An arginine stands out from the beta sheet of our target, the ribonuclease P protein component from Brachybacterium, offering a positive charge beside a patch of valines. The starting design, an 86-residue minibinder, meets it with glutamates.

Target sequence: MAGSTWSRHRLRSSDDFSAVTRGGVRSARSHVVVHLALLEQGDDAPRVGFVVSKKVGNSVIRHRVARRFREIVRHHLAEFPTGSTAVLRALPGIEQIPFTDLEDEVLGALGTATRKLEKRRAAASSAS

Starting binder: ETLEEALKALPSDGLDVEYEEGWGFYVNFKTKKALVLFLKVLKKYLSEEEYNFYAAIGIEIAAEDFGENEEEVFEEVLKLKEELEQ

This is the structural model for those sequences.
């Protein structure tokens, strides 16, 4: 059994940050960050969510960005690893680029994040 | 009570958030106390692995909102959390 949650809480400023930052991997492009983790069982369908900060634009702009993200995910769901959870985070300026450029950024960032995640898994296997 | 209901119950004066079914959050943190409360809700409802993933994203967003680096924000969150528990 893990030790008391409360005693770990009192002792853990730096260690807690390390655990939180190791929750997944990230890959950034000019207008999007892809966050990726394996939170489900290996055969589960990917789960994808979006974050669009108010700094990106007003409600109309943010909902348009979310619609573009949804369309990209629908077209490319097979490229997301099974058992994964992904979050697509919009960066300022995203509303000004063509859909195909955004699509390329998402897929590129996803590919990089996927490779980082596999490298992390390979390292974890070696350490055990 | 669900995670979504708990997040909706958070004080709105420190947090701008919109929920979209099946998508996620439109989020902006106005105060560090609001970030602390947000993370406490996540920790209550999520597994450790889920919490670590979403908390990292929340801290990154908050750091952008505050103009600080992520480690600095996290350390301040821990300090405020201790003060609130007194």
């Amino acid at each position: 059994m893990a030790g008391s949650t409360w005693s770990r809480h009192r002792l853990r400023s730096s260690d807690d940050f390390s655990a939180v930052t190791r929750g997944g991997v990230r890959s950034a492009r000019s207008h999007v960050v892809v966050h990726l983790a394996l939170l489900e069982q290996g055969d589960d369908a990917p789960r994808v969510g979006f974050v669009v900060s108010k700094k990106v634009g007003n409600s109309v702009i943010r909902h348009r960005v979310a619609r573009r993200f949804r369309e990209i995910v629908r077209h490319h769901l097979a490229e997301f690893p099974t058992g994964s959870t992904a979050v697509l985070r919009a960066l300022p300026g995203i509303e000004q680029i063509p859909f195909t450029d955004l699509e390329d950024e998402v897929l590129g960032a996803l590919g990089t994040a996927t490779r980082k995640l596999e490298k992390r898994r390979a390292a974890a296997s070696s350490a055990s | 009570e669900t995670l979504e209901e708990a997040l909706k119950a958070l004080p709105s004066d420190g947090l701008d958030v919109e929920y979209e079914e099946g998508w996620g959050f439109y989020v902006n943190f106005k105060t560090k106390k609001a970030l602390v409360l947000f993370l406490k809700v996540l920790k209550k409802y999520l597994s450790e692995e889920e919490y670590n993933f979403y908390a990292a994203i929340g801290i990154e967003i908050a750091a952008e909102d505050f103009g600080e680096n992520e480690e600095e924000v996290f350390e301040e969150v821990l300090k405020l959390k201790e003060e609130l528990e007194q």

That arginine is target Arg89. The binder's third helix lies across the sheet around it, its second strand pairs with the target's strand at Phe50, and its fourth helix rests on target Phe17. Every structure and outcome here comes from computation, with nothing measured. Swaps are always in the binder, and each variant is compared with the reference, the best design so far, which changes only when a variant outranks it.

What happens with serine in place of Val27, which grazes target Val52 and Ser53, and histidine in place of Phe53, which nestles among target His35, Leu36, Ala37, Leu39 and Val87?

Result: The variant ranks far worse, with no reliable bound arrangement. Both swaps make hydrophobic positions more polar. Losing the phenylalanine's packing is a plausible cause, but either could be responsible.

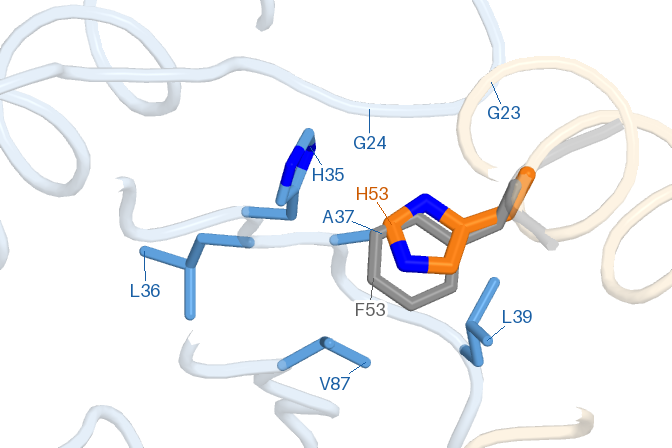
Histidine (new, orange) in place of Phe53 (old, gray), overlaid on the earlier pose near target His35, Leu39 and Val87 (blue). Throughout, dashed lines are the polar contacts of just the one model drawn; the text follows the consensus of the predictions, so the two can differ.

Lys43, on the binder's second helix, has no steady partner. What does glutamate in place of Lys43 do?

Result: The swap is predicted to be tolerated, ranking about level, and is not kept. Glu43 reaches target Trp6 while binder Phe74 leaves target Val20, perhaps an even trade.

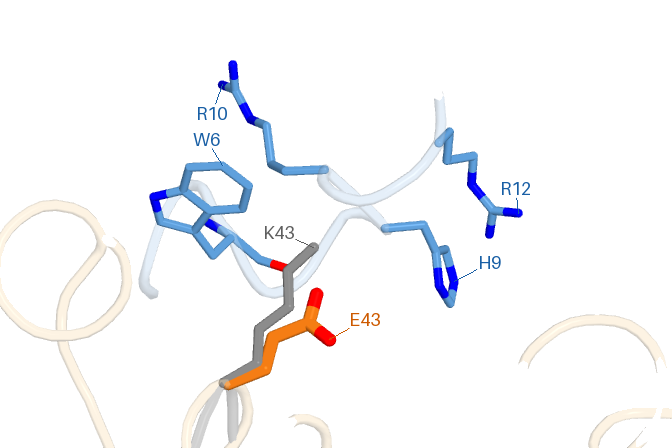
Glutamate in place of Lys43, with target Trp6, His9, Arg10 and Arg12.

How about serine in place of Glu20, which skims target Ala66, with methionine in place of Phe25, whose backbone hydrogen-bonds to target Phe50?

Result: This scores far below the reference and cannot be placed with confidence. Methionine can make the same backbone bonds, so the contacts give no clear explanation.

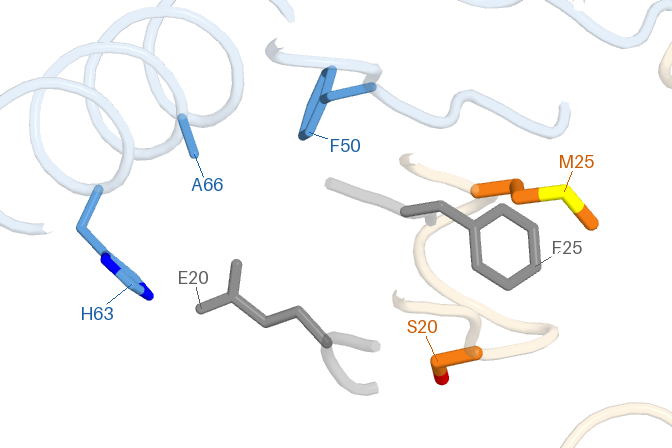
Methionine in place of Phe25 and serine in place of Glu20, overlaid on the earlier pose near target Phe50, His63 and Ala66.

On the binder's third helix, Asn52 touches target Ala19, and Glu60 forms salt bridges with target Arg26 and Arg89. What follows from aspartate in place of Asn52 and threonine in place of Glu60?

Result: The pair is predicted to be very damaging, and no dependable complex emerges. Short, neutral threonine cannot form those bridges, though the aspartate may also contribute.

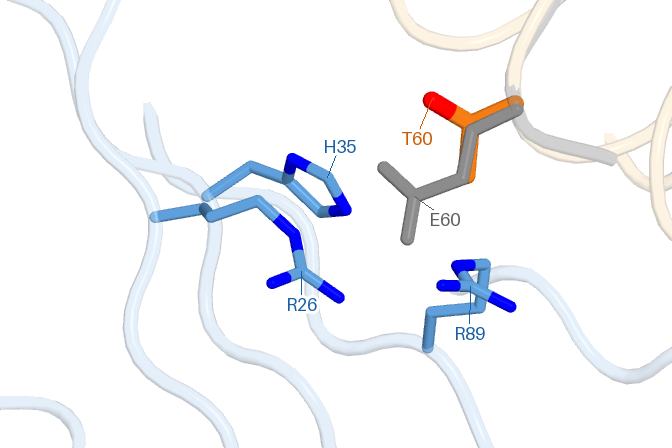
Threonine in place of Glu60, overlaid on the earlier pose near target Arg26, His35 and Arg89.

What of isoleucine in place of Gly24, a second-strand residue in faint contact with target Phe50?

Result: It ranks better and becomes the reference. Ile24 lies against target Phe50 and Ala66, and binder Glu20 gains a hydrogen bond to target His63. A beta-branched side chain probably both fills space and steadies the strand.

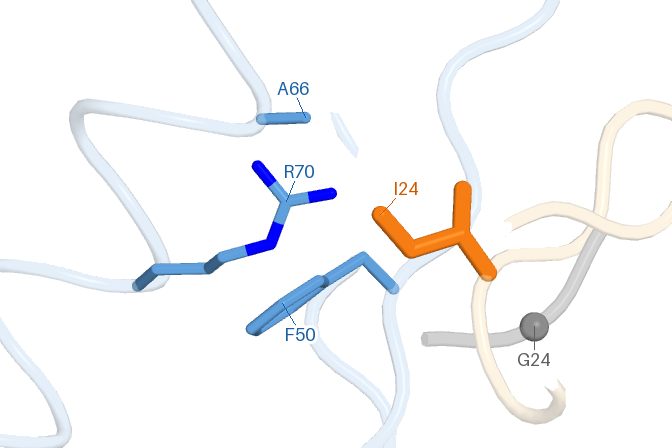
Isoleucine in place of Gly24, with target Phe50, Ala66 and Arg70.

Binder Glu64 forms a salt bridge with target Arg89 and a backbone hydrogen bond to target Lys55, while binder Leu78 brushes target Ser13. How do tryptophan in place of Glu64 and histidine in place of Leu78 fare?

Result: They rank far worse, leaving the binder's placement uncertain. Trading an arginine's charge partner for a bulky ring is the likelier cause, although neither swap is tested alone.

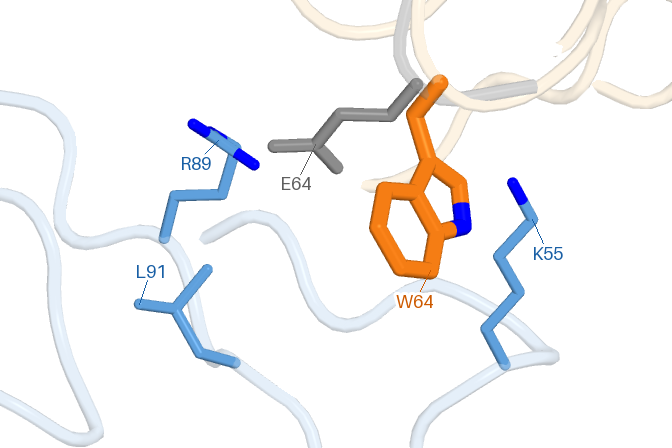
Tryptophan in place of Glu64, overlaid on the earlier pose near target Lys55, Arg89 and Leu91.

What comes of alanine in place of Lys81 and aspartate in place of Glu85, fourth-helix positions with no lasting target contact?

Result: The variant scores above the reference, and both swaps stay. Ala81 meets target Leu11, as do binder Leu39 and Lys40, while Asp85 just reaches target Arg10 and Leu11. Binder Lys43 now hydrogen-bonds to the backbone of target Arg10. Shorter side chains may let this N-terminal stretch approach.

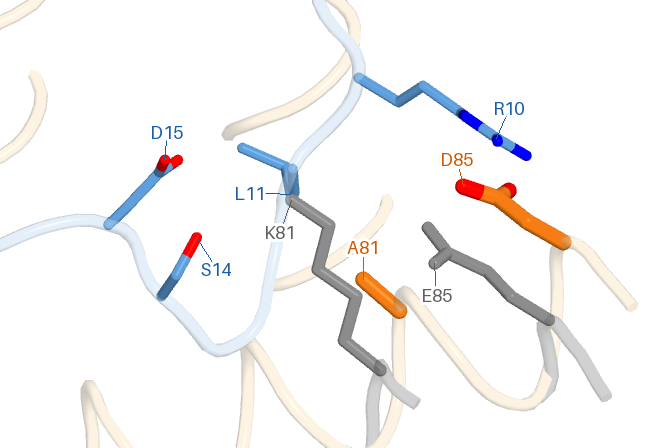
Alanine in place of Lys81 and aspartate in place of Glu85, with target Arg10, Leu11 and Asp15.

Binder Lys43 also pairs with target Asp15, and binder Glu60 still bridges target Arg26 and Arg89. What about glutamate in place of Lys43 with isoleucine in place of Glu60?

Result: This ranks worse. Glu43 contacts target Trp6, and Ile60 still touches target Arg26, but the salt bridges at both positions disappear, which probably accounts for the drop.

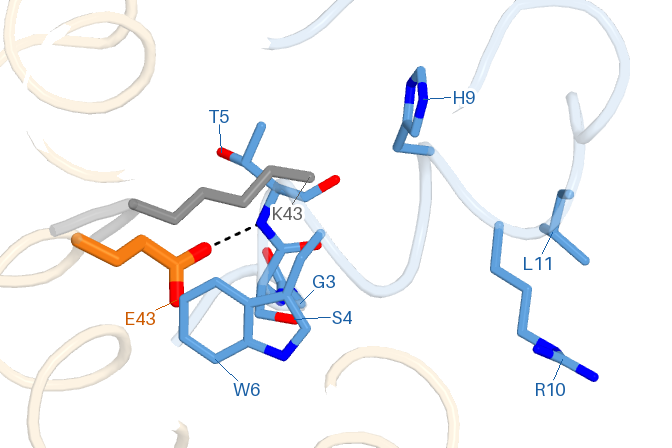
Glutamate in place of Lys43, with target Trp6, Arg10 and Leu11.

Binder Ala56 sits against target Val20, and binder Ile57 against target His35 and Val87. What should we expect from isoleucine in place of Ala56 and proline in place of Ile57?

Result: The variant scores far below the reference, without a trustworthy pose. Proline tends to break helices, and the larger residue at 56 may crowd the target.

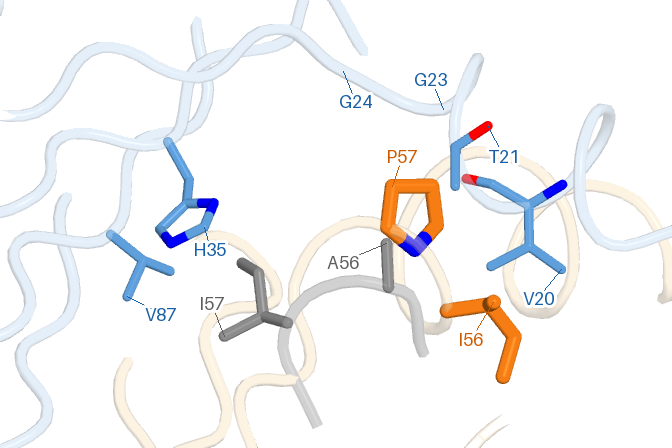
Proline in place of Ile57 and isoleucine in place of Ala56, overlaid on the earlier pose near target Val20, His35 and Val87.

And aspartate in place of Ala56, beside target Val20, together with methionine in place of Glu71, which leans on target Phe17?

Result: These are predicted to be severely damaging, with no convincing complex. Burying a charge against valine could be costly, but the methionine's share is unknown.

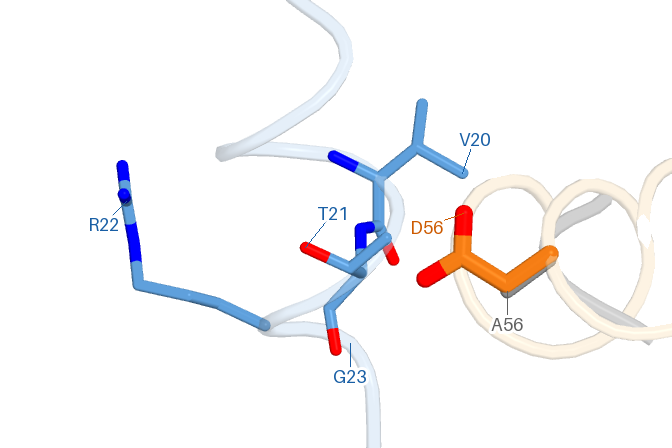
Aspartate in place of Ala56, overlaid on the earlier pose near target Val20 and Thr21.

Binder Asn28 lightly touches target Lys54, and binder Leu78 now lies along target Leu11, Arg12, Ser13 and Asp15. Where do glutamate in place of Asn28 and isoleucine in place of Leu78 lead?

Result: The pair is predicted to be advantageous and is carried forward. Glu28 settles against target Lys54 and Lys55, whereas Ile78 only grazes target Leu11. An acid beside lysines is an appealing explanation, though the swaps are not separated.

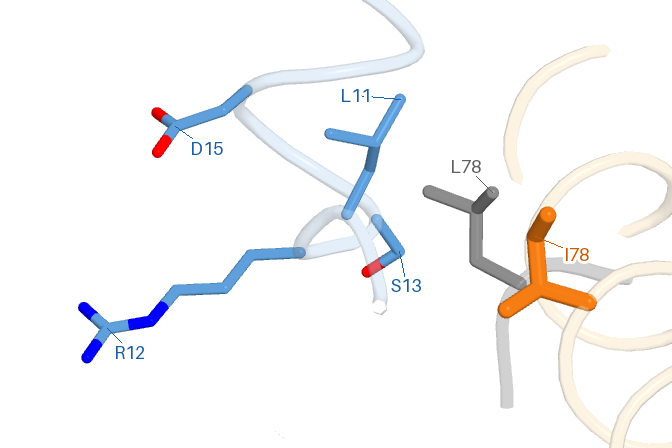
Isoleucine in place of Leu78, with target Leu11, Arg12, Ser13 and Asp15.

What happens with lysine in place of Ser12, a loop residue skimming target Lys54, and glutamate in place of Lys43, which now just brushes target Leu11?

Result: The variant ranks far worse. The binder shifts, neither new residue finds a steady partner, and third-helix contacts with target Ala19 and Val20 are lost. Repulsion between the new lysine and target Lys54 may contribute.

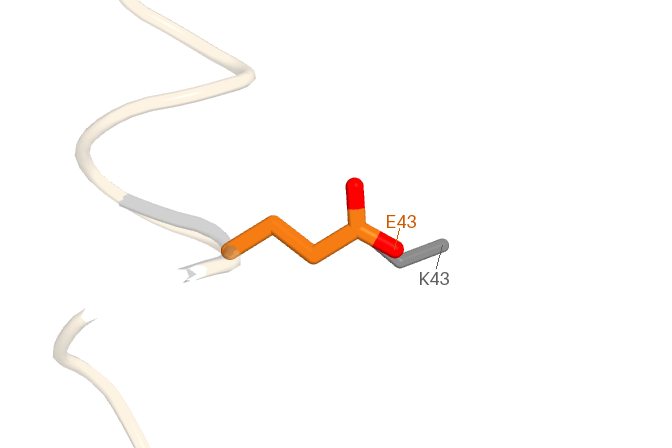
Glutamate in place of Lys43, with the old binder overlaid on the new pose and no target residue near enough to draw.

How does glutamate in place of Lys43, at the edge of target Leu11, behave alone in this reference?

Result: It scores below the reference. Glu43 touches target Arg8 and Arg10, which looks favorable, so the contacts do not explain the loss. The milder drop suggests that binder Lys12 adds harm in the previous variant.

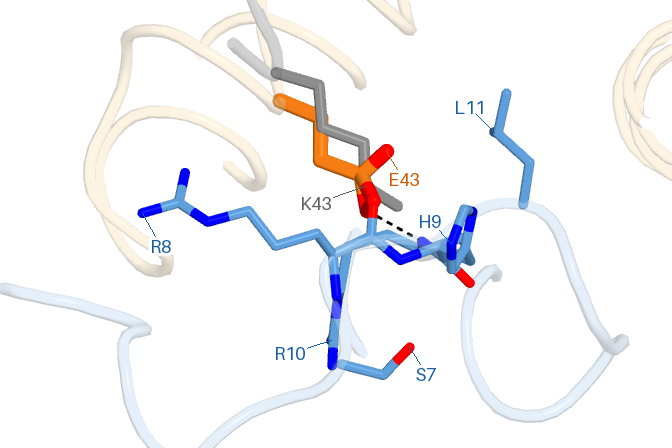
Glutamate in place of Lys43, with target Arg8, Arg10 and Leu11.

What about aspartate in place of Asn52, which rests on target Ala19 and Val20, plus lysine in place of Glu60, the partner of target Arg26 and Arg89?

Result: This is predicted to be highly damaging. Asp52 keeps only target Val20, and Lys60 puts a positive charge beside target Arg26, with the bridges gone. Every variant lacking Glu60 has fallen, suggesting that the acid matters, though each carries another swap.

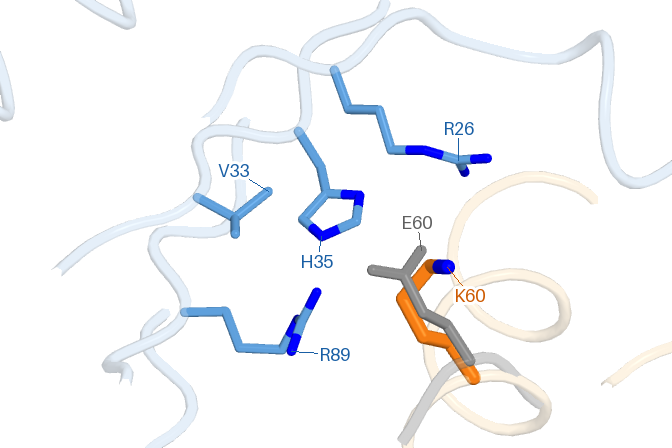
Lysine in place of Glu60, with target Arg26, His35 and Arg89.

Binder Gly58, in the third helix, makes no consistent contact, and binder Lys43 still grazes target Leu11. What do phenylalanine in place of Gly58 and glutamate in place of Lys43 bring?

Result: The variant ranks better and takes over as the reference. The pose shifts, Phe58 meets target Val51, and binder Leu39, Lys40, Glu43 and Tyr51 gather around target Trp6. Since Glu43 alone ranks worse in the same background, Phe58 makes the difference, probably by filling a hydrophobic gap. Whether it needs Glu43 is untested.

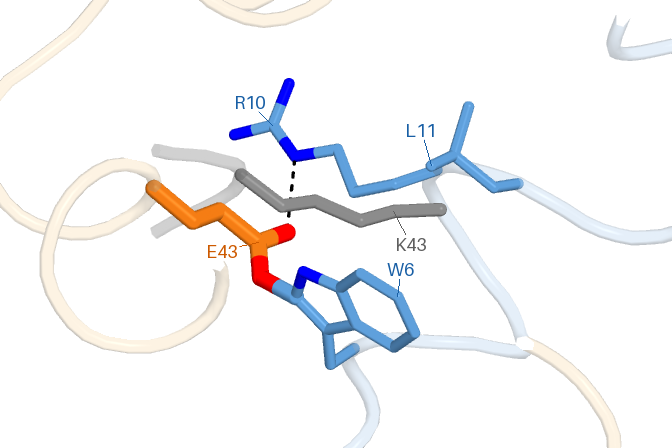
Glutamate in place of Lys43, with target Trp6, Arg10 and Leu11.

Binder Phe25 touches target Val51 and pairs its backbone with target Phe50 and Val52, while binder Val27 pairs with target Val52 and Lys54. What follows from leucine in place of Phe25 and proline in place of Val27?

Result: They score far below the reference. Leu25 keeps its backbone bonds but loses target Val51. Pro27 touches target Val51 and Ser53 and keeps the bond to target Lys54, but, lacking an amide hydrogen, loses that to target Val52. Both losses plausibly loosen the paired strands.

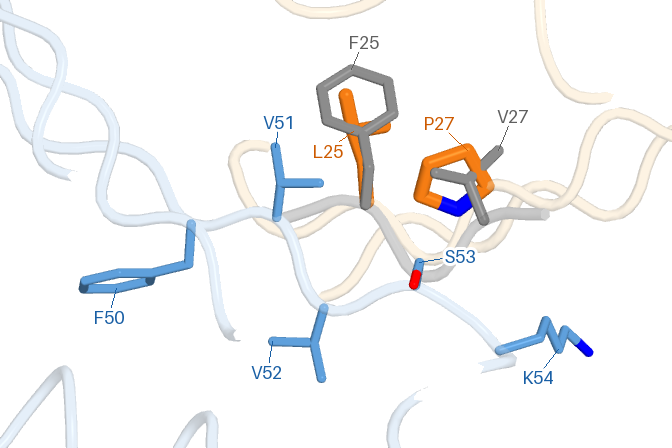
Proline in place of Val27 and leucine in place of Phe25, along target Phe50 through Lys54.

How about phenylalanine in place of Tyr26, which lies among target Val52, Lys54, Arg62, His63 and Ala66, with asparagine in place of Glu49, which scarcely reaches target Leu39?

Result: The variant ranks about the same, so the reference stands. Both new residues keep the old contacts, suggesting that the ring at 26 matters more than its hydroxyl.

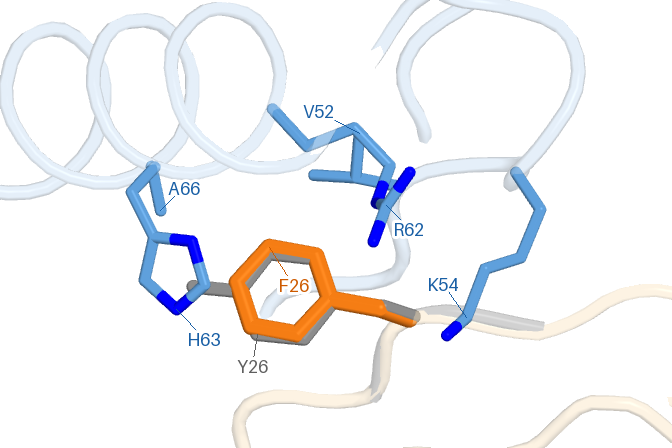
Phenylalanine in place of Tyr26, with target Val52, Lys54, Arg62, His63 and Ala66.

Binder Asp16 forms a salt bridge with target Lys54, and binder Asn52 skirts target Arg10, Leu11 and Val20. What comes of glutamine in place of Asp16 and leucine in place of Asn52?

Result: The pair ranks far worse. Leu52 rests on target Val20, and Gln16 holds target Lys54 by a hydrogen bond instead. Binder Val27 loses its backbone bonds to target Val52 and Lys54, so the charge pair may help secure the strand, though leucine could share the blame.

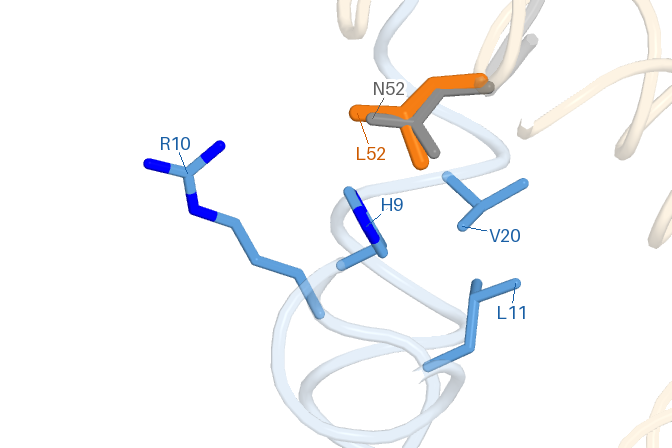
Leucine in place of Asn52, with target Arg10, Leu11 and Val20.

The best design overall is the variant that introduces Phe58. It carries Ile24, Glu28, Glu43, Phe58, Ile78, Ala81 and Asp85, ranks far better than the start, and has a confidently predicted interface.

Final binder: ETLEEALKALPSDGLDVEYEEGWIFYVEFKTKKALVLFLKVLEKYLSEEEYNFYAAIFIEIAAEDFGENEEEVFEEVIKLAEELDQ

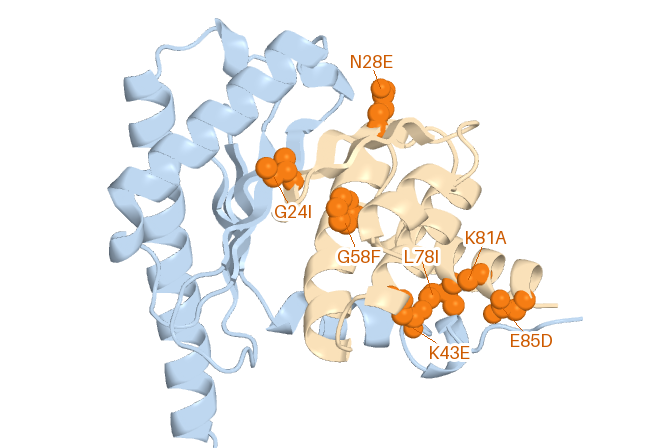
The final complex, with the target pale blue, the binder pale orange and side chains that differ from the start as orange spheres.

So what does this target want? The predictions favor an unbroken binder strand from Trp23 to Val27, paired with target Phe50 through Lys54, with a branched hydrophobic residue at 24 and aromatic rings at 25 and 26. They favor hydrophobic side chains at binder positions 53, 57, 58 and 61 over the target's sheet, and a small one at 56. Around that core they favor acids: binder Glu60 for target Arg26 and Arg89, binder Glu64 for target Arg89, and binder Asp16 and Glu28 near target Lys54. Target Trp6 fits between the binder's second and fourth helices, beside a small residue at 81, although the value of glutamate at 43 depends on its surroundings.

Judging from paired swaps, the predictions argue against proline in the pairing strand or third helix, polar residues on the hydrophobic face, and removing or reversing the negative charges that meet the target's arginines and lysines.